# Reading the interface of a minibinder for 3-oxoacyl-ACP synthase

The starting design is a helical minibinder of 67 residues, modelled against a Flavobacteriales 3-oxoacyl-ACP synthase, possibly just one domain of it.

Target: MKNLKDLLFDHCENNINSKLKNYLKIDQELFKSLNEETKSSAGDKHETTRAMIQIEREKNSNRIKEIERLKKNLVLVKSVKPNNLDVKIGSIIFTTTKNYFISISSEIYKSNTNKIYCISPNSPIAKEYLGKKNGDIITFNKVKSRIEKII

Starting binder: GKKSFEELLEYSREKAEAGDEKGLYFYVSEQADIYGAKIILKIAQILAKEYDSDFLKSLAKAYEKMV

Here is the predicted structure of the unmutated complex.
């Protein structure tokens, strides 16, 4: 049986692992394509095609780098002991407007009972919440939100 | 699964609202590969009007060059 925090960590992990698997597959395909272009050539066409493949490889490499950074951060967040007194990295925050999980930026978590926005601790909105307590009012982008529950 | 324009916009709006520039950058870059740069340009232009953000203006300009 899994509690809500376990479900949110699984959600984020599943998103990360799925993206990483896809990016690694794309990297393998681009490397293979580059090797094929190197072996065959029609002068200018070969050089243009190879340049395009290298651009795609760099773009994909930056995506892998970012997803690996998120994976490391999620592991660190999982190691933090939970508390319900104040908002910390790893907190789930229920408010009068939106609910947040401060861990890593990821897809919205949606269940029958919960809609929770996965945000980075470094995001401006997360910085407004960090250190706050149950009942505190946060104003962000001219919207007021009151913290109703911290898990 | 295929995402609707509204789904793409909803996620992008939430990242913009949160101030999550890096998350938004990588998300729209990936979605542009799937759905095309024109869709992402439209999203970036909408968000740049909704939020006073140099990042969003720069994002829209970058995608203008791709269409």
């Amino acid at each position: 049986m899994k509690n809500l925090k376990d479900l949110l960590f699984d959600h984020c992990e599943n998103n990360i692992n799925s993206k990483l698997k896809n990016y690694l597959k794309i990297d393998q395909e681009l490397f293979k394509s580059l090797n094929e272009e190197t072996k065959s050539s029609a002068g200018d066409k070969h050089e243009t095609t190879r340049a395009m493949i290298q651009i795609e490889r760099e773009k994909n490499s930056n995506r892998i780098k970012e997803i690996e950074r998120l994976k490391k951060n999620l592991v660190l967040v999982k190691s933090v002991k939970p508390n319900n007194l104040d908002v910390k990295i790893g907190s789930i925050i229920f408010t009068t407007t939106k609910n947040y999980f401060i861990s890593i930026s990821s897809e919205i978590y949606k269940s029958n009972t919960n809609k929770i926005y996965c945000i980075s601790p470094n995001s401006p909105i997360a910085k407004e919440y960090l250190g706050k307590k149950n009942g505190d009012i946060i104003t962000f982008n001219k919207v007021k939100s009151r913290i109703e529950k911290i898990i | 699964g295929k995402k609707s324009f509204e789904e793409l916009l909803e996620y992008s709006r939430e990242k913009a609202e949160a101030g999550d520039e890096k998350g938004l950058y990588f998300y729209v870059s990936e979605q542009a590969d799937i759905y095309g740069a024109k869709i992402i340009l439209k999203i970036a232009q909408i968000l740049a009007k909704e939020y006073d953000s140099d990042f969003l203006k720069s994002l829209a300009k970058a995608y203008e060059k791709m269409v």

The binder's first helix lies against target strands and loops around Lys98, Ser105 and Tyr117. Its second meets a charged helical face bearing target Lys59, Arg63 and Glu66. All structures and outcomes here come from computation, and none from experiment.

Each candidate edits the parent, the best binder so far, which is replaced only by a better one. Edited residues always belong to the binder, and the partners they touch belong to the target.

## 1. Positions 3, 14 and 22

The edits are lysine 3 to arginine, glutamate 14 to leucine and lysine 22 to alanine. The old residues form salt bridges with target Glu107, Lys98 and Glu66, respectively. Is this candidate predicted to out-bind the parent?

No, it falls far short, with no reliable placement on the target. Removing charge pairs at 14 and 22 may be responsible.

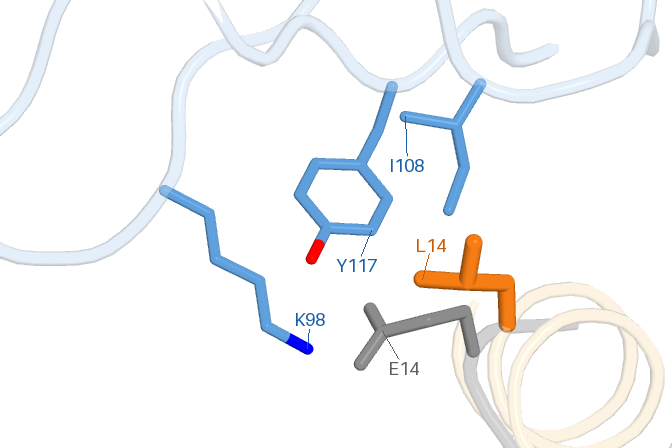
Glutamate 14 to leucine near target Lys98 and Tyr117, with the old side chain gray, the new one orange and target residues blue. The close-ups each come from a single predicted structure, whose polar contacts are dashed; a bond that most other predictions lack is treated as absent in the text.

## 2. Positions 10, 14 and 20

Glutamate 10 goes to leucine, glutamate 14 to valine and aspartate 20 to glycine. The glutamates pair with target Lys115 and Lys98, and the aspartate hydrogen-bonds to Ser105. Would predicted binding suffer?

Yes, severely, and the binder's position becomes uncertain. None of the replacement side chains can reproduce those polar contacts, a likely cost.

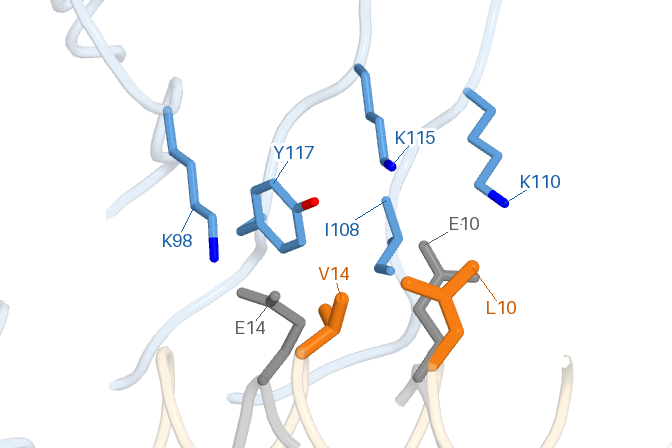
Glutamate 10 to leucine and glutamate 14 to valine, overlaid on the parent's pose near target Lys98 and Lys115.

## 3. Positions 22 and 26

Here lysine 22 changes to glutamine and phenylalanine 26 to methionine. Both old residues rest against target Glu66, and the ring also meets Arg63. Where does the candidate land in the prediction?

Far below the parent. No trustworthy complex emerges, so contacts cannot show which edit matters.

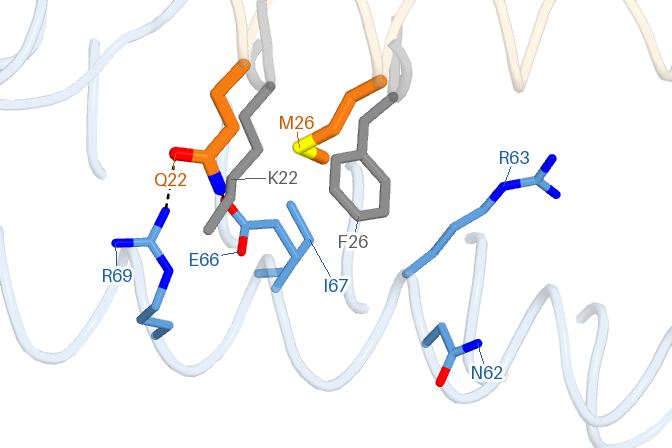
Lysine 22 to glutamine and phenylalanine 26 to methionine beside target Arg63, Glu66 and Arg69.

## 4. Positions 29 and 30

Take serine 29 to tyrosine and glutamate 30 to histidine. The serine hydrogen-bonds to target Arg63, while the glutamate engages Lys19 and Tyr23. Going by the prediction, would I regret ordering this?

Probably: modelled binding is far worse, without a dependable pose. Bulky rings and a lost negative charge may suit this basic patch poorly.

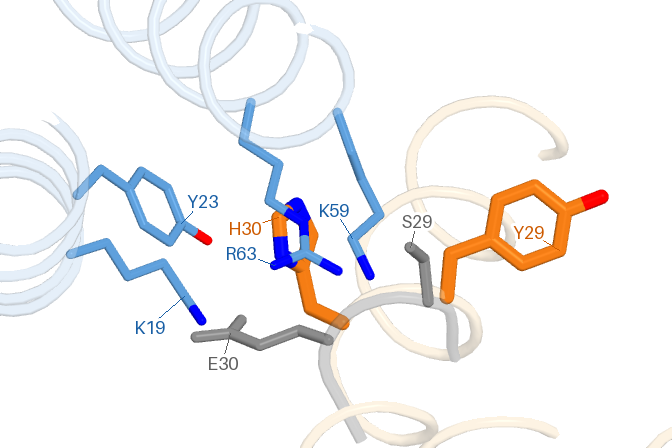
Serine 29 to tyrosine and glutamate 30 to histidine, overlaid on the parent's pose near target Lys19, Tyr23 and Arg63.

## 5. Positions 18 and 28

This candidate changes alanine 18 to serine and valine 28 to phenylalanine. The alanine shares a backbone hydrogen bond with target Ile125; the valine has no lasting partner. Can it beat the parent's predicted binding?

No, it trails badly and does not dock convincingly. Serine may dislike its nonpolar neighbours, or phenylalanine may disturb the binder's fold.

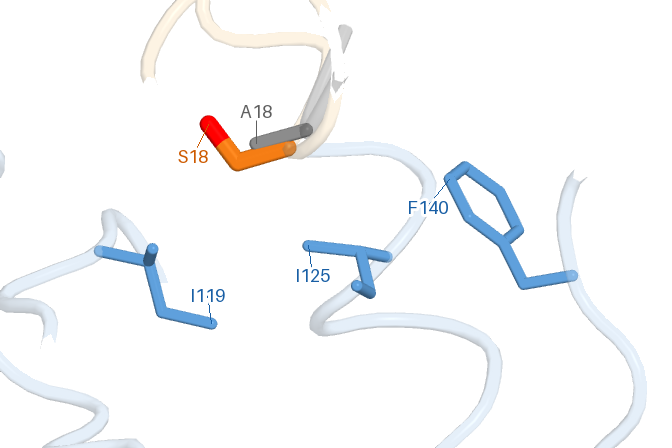
Alanine 18 to serine, overlaid on the parent's pose near target Ile119, Ile125 and Phe140.

## 6. Positions 11 and 22

The edits are tyrosine 11 to glutamate and lysine 22 to aspartate. The tyrosine lies against target Ser106 and Glu107; the lysine pairs with Glu66, close to Arg69. Would these harm modelled binding?

Yes, greatly, leaving the arrangement unresolved. Both introduce acids near target glutamates, so repulsion is plausible in this parent.

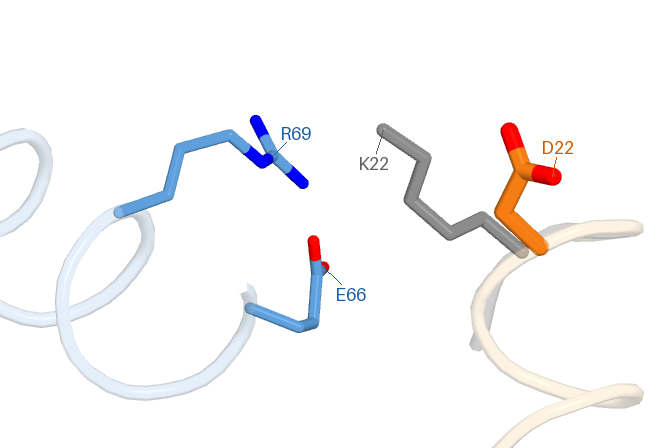
Lysine 22 to aspartate, overlaid on the parent's pose near target Glu66 and Arg69.

## 7. Positions 17, 18 and 51

Now come glutamate 17 to lysine, alanine 18 to lysine and tyrosine 51 to histidine. The glutamate engages target Lys98 and Asn141, the alanine bonds to Ile125's backbone, and the tyrosine has no regular contact. Where does predicted binding fall?

Far below the parent's, with no credible docking. The added lysines may be repelled by target Lys98.

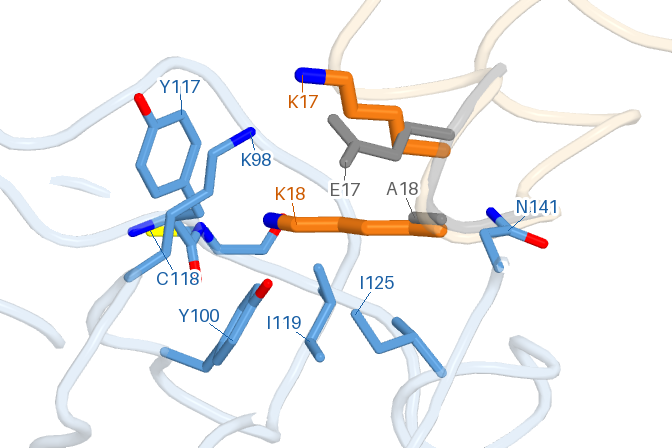
Glutamate 17 to lysine and alanine 18 to lysine, overlaid on the parent's pose near target Lys98, Tyr117 and Ile125.

## 8. Positions 18, 26 and 29

Consider alanine 18 to tyrosine, phenylalanine 26 to methionine and serine 29 to glutamate. The old residues touch target Ile125 (from 18), Arg63 (from 26 and 29) and Glu66 (from 26). Would the prediction make me regret this order?

No, predicted binding improves, and all three edits carry forward. Binder Tyr18 nestles against target Tyr100, Tyr117, Ile119 and Ile125, hydrogen-bonding to Lys98 and, backbone to backbone, Ser120. Binder Met26 also reaches Asn62, and Glu29 forms a salt bridge with Arg63. The pose shifts, costing binder Glu10 and Glu14 their salt bridges while Tyr11 and Lys15 gain bonds to target Glu107. Covering a nonpolar patch and pairing a charge probably help, though no edit is isolated.

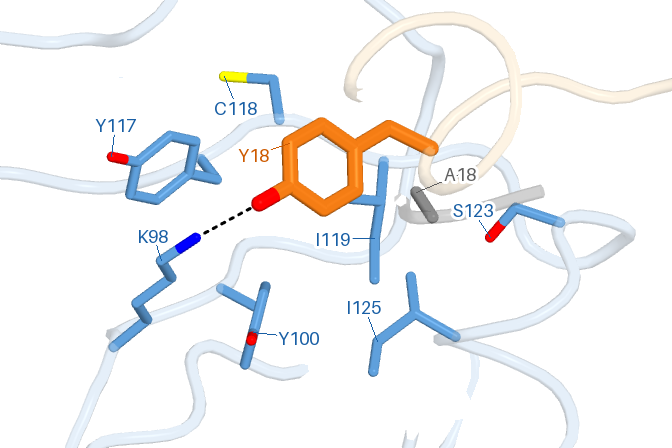
Alanine 18 to tyrosine among target Lys98, Tyr100, Tyr117, Ile119 and Ile125.

## 9. Positions 17 and 23

The edits are glutamate 17 to tyrosine and glycine 23 to alanine. The glutamate contacts target Ile125 and Phe140; the glycine grazes Glu66 and Arg69. Is this expected to out-bind the new parent?

No, it falls short. Binder Tyr17 adds a hydrogen bond to Asn141, but Ala23 finds no stable partner. Binder Lys15 loses its salt bridge to Glu107, which may contribute.

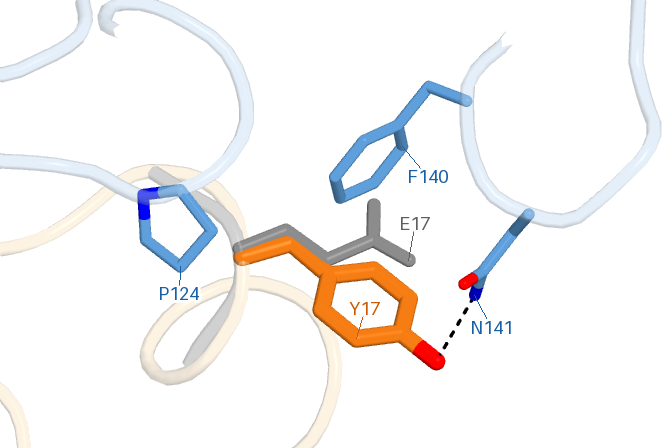
Glutamate 17 to tyrosine near target Pro124, Phe140 and Asn141.

## 10. Positions 11 and 26

Tyrosine 11 goes to phenylalanine and methionine 26 to glutamine. The tyrosine hydrogen-bonds to target Glu107, and the methionine lies along Asn62, Arg63 and Glu66. Would computed binding suffer?

No, it holds about steady, and the parent stays. Binder Phe11 only brushes Glu107, Gln26 loses Arg63, and Lys15 again loses its salt bridge. These contacts seem dispensable here.

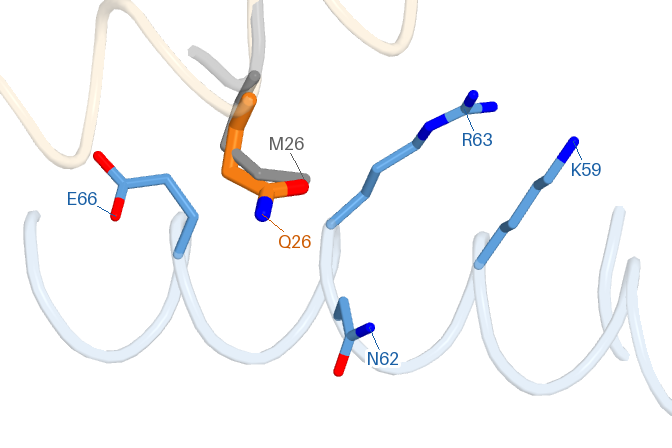
Methionine 26 to glutamine beside target Asn62, Arg63 and Glu66.

## 11. Positions 20, 29 and 30

Take aspartate 20 to serine, glutamate 29 to arginine and glutamate 30 to aspartate. The old acids pair with target Arg69, pair with Arg63 and hydrogen-bond to Tyr23, respectively. Where does the prediction place this candidate?

Far below the parent. Binder Ser20 hardly reaches Arg69, and Arg29 sets a positive charge beside Arg63. Binder Asp30 pairs with Arg63 but abandons Tyr23. Poorer charge matching is the likely cause.

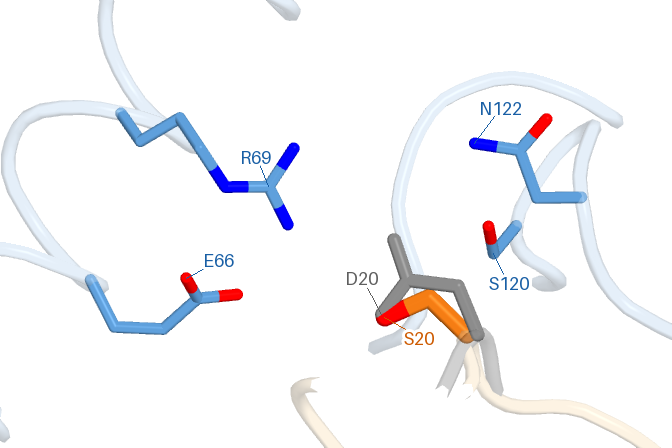
Aspartate 20 to serine near target Arg69, Ser120 and Asn122.

## 12. Positions 26 and 30

Here methionine 26 changes to phenylalanine and glutamate 30 to glutamine. The methionine touches target Asn62, Arg63 and Glu66; the glutamate touches Tyr23 and Arg63. Would I regret ordering it, on predicted binding?

Not really: it is about unchanged, so neither edit is kept. The ring meets the same partners, and the amide preserves the hydrogen bond to Tyr23, which probably explains the tie.

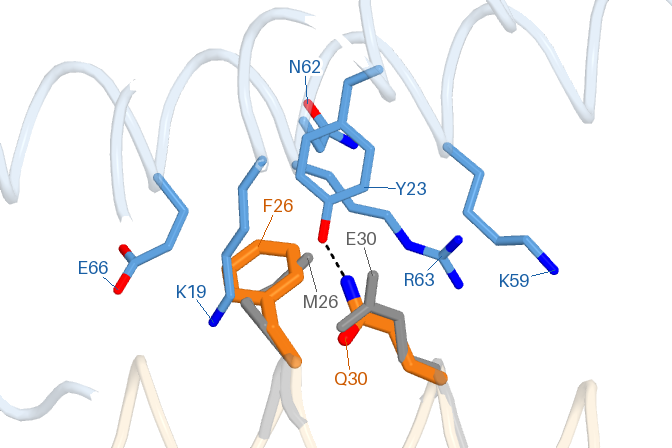
Methionine 26 to phenylalanine and glutamate 30 to glutamine near target Tyr23, Arg63 and Glu66.

## 13. Positions 17 and 20

The edits are glutamate 17 to aspartate and aspartate 20 to glutamate. The first touches target Ile125 and Phe140, the second Arg69 and Asn122. Can this exchange outdo the parent in the model?

No, it does worse. Those contacts survive, and hydrogen bonds appear from binder Asp17 to Asn141 and from Glu20 to Ser120 and Asn122. The contacts do not explain the decline.

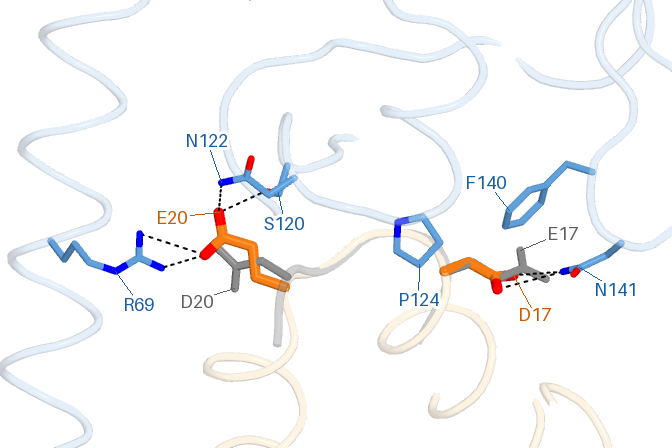
Glutamate 17 to aspartate and aspartate 20 to glutamate near target Arg69, Asn122 and Phe140.

## 14. Positions 19 and 23

Glycine 19 goes to glutamine and glycine 23 to glutamate. The first skims the target loops around Ser105 and Ser120, the second Glu66 and Arg69. Would predicted binding suffer?

No, it improves, making this the parent. Binder Gln19 rests on Ser105, while Glu23 lies against Leu70 and hydrogen-bonds to Ser120 and the Ser105 backbone. The side chains likely fill space that glycine leaves empty.

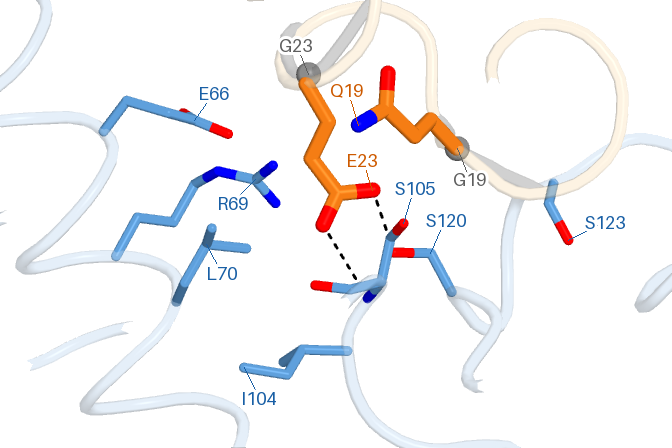
Glycine 19 to glutamine and glycine 23 to glutamate near target Leu70, Ser105 and Ser120.

## 15. Positions 11 and 20

Consider tyrosine 11 to threonine and aspartate 20 to asparagine. The old residues hydrogen-bond to target Glu107 and pair with Arg69, respectively. Where does modelled binding land?

Far below the parent's. Binder Thr11 loses touch, and Asn20 trades the salt bridge for a hydrogen bond to Ser120. Binder Glu23 also lets go of Leu70 and the Ser105 backbone, suggesting that the disruption spreads.

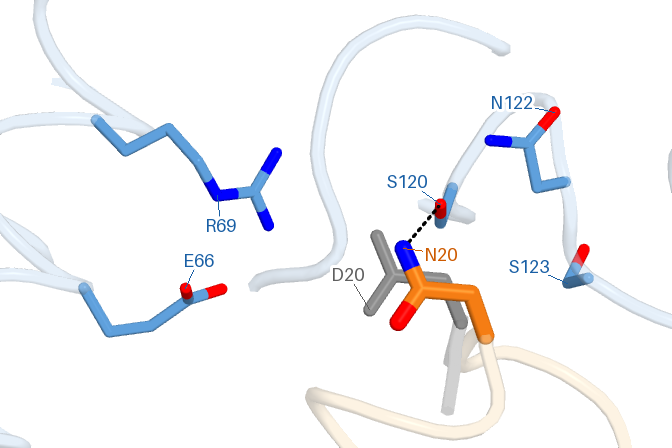
Aspartate 20 to asparagine near target Arg69, Ser120 and Asn122.

## 16. Positions 23 and 29

The edits are glutamate 23 to isoleucine and glutamate 29 to tryptophan. The first engages target Leu70, Ser105 and Ser120, the second Lys59 and Arg63. Is this an order the prediction would have me regret?

Probably: expected binding is far worse, and no clear pose forms. These hydrophobic replacements cannot accept the acids' hydrogen bonds or pair with arginine, a plausible explanation.

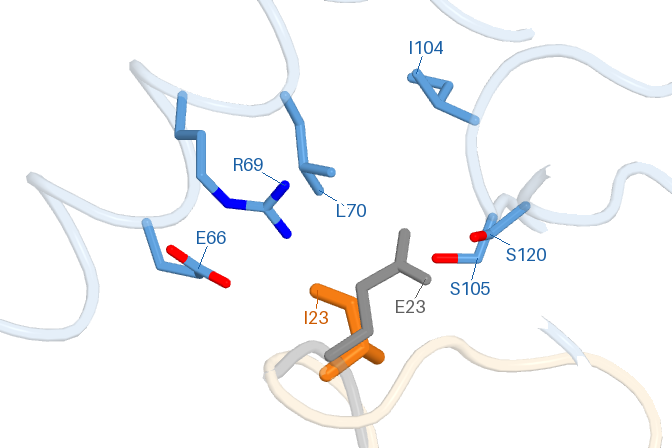
Glutamate 23 to isoleucine near target Leu70, Ser105 and Ser120.

## 17. Positions 14 and 22

Take glutamate 14 to leucine and lysine 22 to aspartate. The glutamate now only grazes target Tyr117, and the lysine sits against like-charged Arg69. Is the candidate predicted to out-bind the parent?

No, it roughly ties and is set aside. Binder Leu14 brushes Lys98, while Asp22 pairs with Arg69 but sits near Glu66, perhaps cancelling the gain. Both edits featured in large losses on the starting design, so context seems to matter.

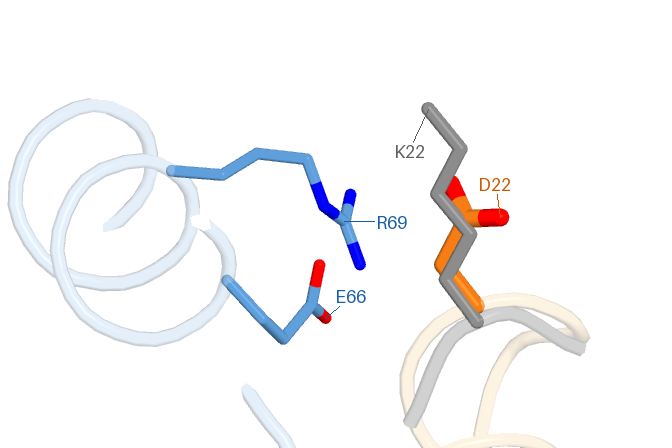
Lysine 22 to aspartate beside target Glu66 and Arg69.

## 18. Positions 19 and 62

Here glutamine 19 changes to methionine and alanine 62 to glutamate. The glutamine rests on target Ser105; the alanine makes no persistent contact. Would computed binding suffer?

No, it improves, and both edits are kept. Binder Met19 still meets Ser105, and Glu62 stays off the interface. Elsewhere, binder Glu17 gains a hydrogen bond to Asn141, Glu23 settles against Ser105, and Met26 reaches target Tyr23. A subtle reseating may account for the gain.

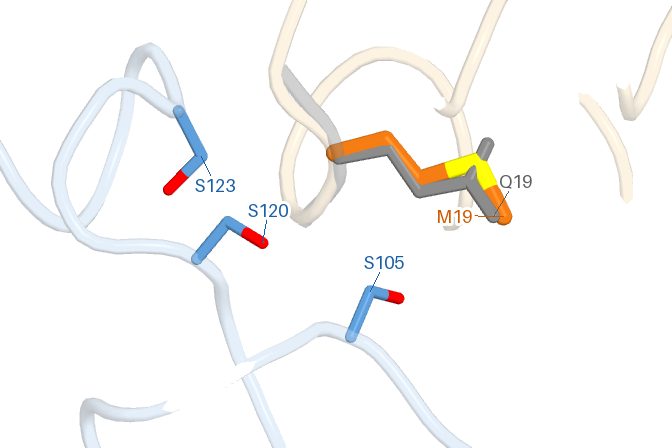
Glutamine 19 to methionine near target Ser105, Ser120 and Ser123.

## 19. Positions 17 and 20

The edits are glutamate 17 to glutamine and aspartate 20 to asparagine. The glutamate contacts target Ile125, Phe140 and Asn141; the aspartate pairs with Arg69 and touches Asn122. Where does the candidate stand in the prediction?

Below the parent. Binder Gln17 loses the Asn141 hydrogen bond, and Asn20 bonds to Ser120 instead of Arg69. Neutralizing the acids probably costs more than the new bond returns.

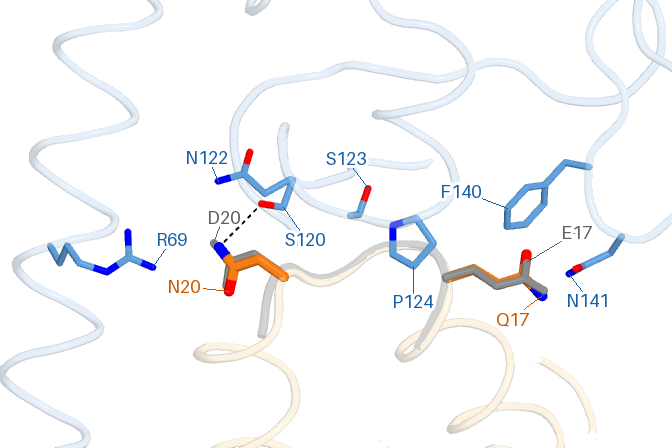
Glutamate 17 to glutamine and aspartate 20 to asparagine near target Arg69, Ser120 and Asn141.

## What this target wants

Candidate 18 is the best overall, with a confidently modelled interface and predicted binding far better than the start's.

Final binder: GKKSFEELLEYSREKAEYMDEKELYMYVEEQADIYGAKIILKIAQILAKEYDSDFLKSLAKEYEKMV

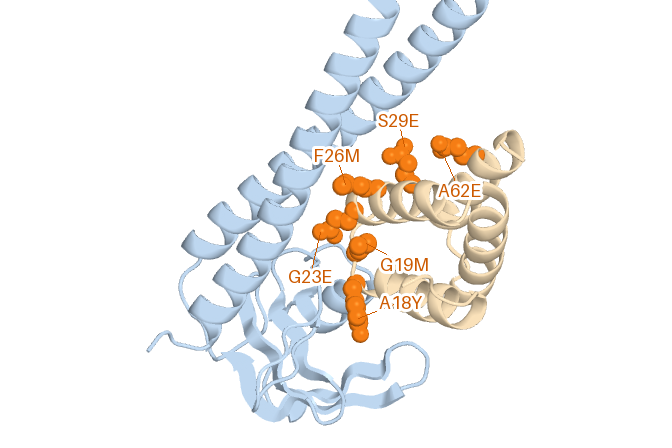
The final complex, with the target pale blue, the binder pale orange and side chains that differ from the start as orange spheres.

The predictions favor tyrosine at binder position 18, covering target Tyr100, Tyr117, Ile119 and Ile125. They also favor methionine at 19 against Ser105, and glutamate at 23 reaching Ser105 and Ser120. Acids at 20, 29 and 33 complement target Arg69, Arg63 and Lys59. Since edits come in groups, individual credit remains an inference.

Binder positions 14, 22 and 26 look tolerant in the shifted pose. Position 11 accepts either tyrosine or phenylalanine, and 30 accepts glutamate or glutamine. The predictions argue against replacing binder Glu17 or Asp20, even conservatively, against small or acidic residues at 11, and against positive charge or bulky rings at 29, facing target Arg63.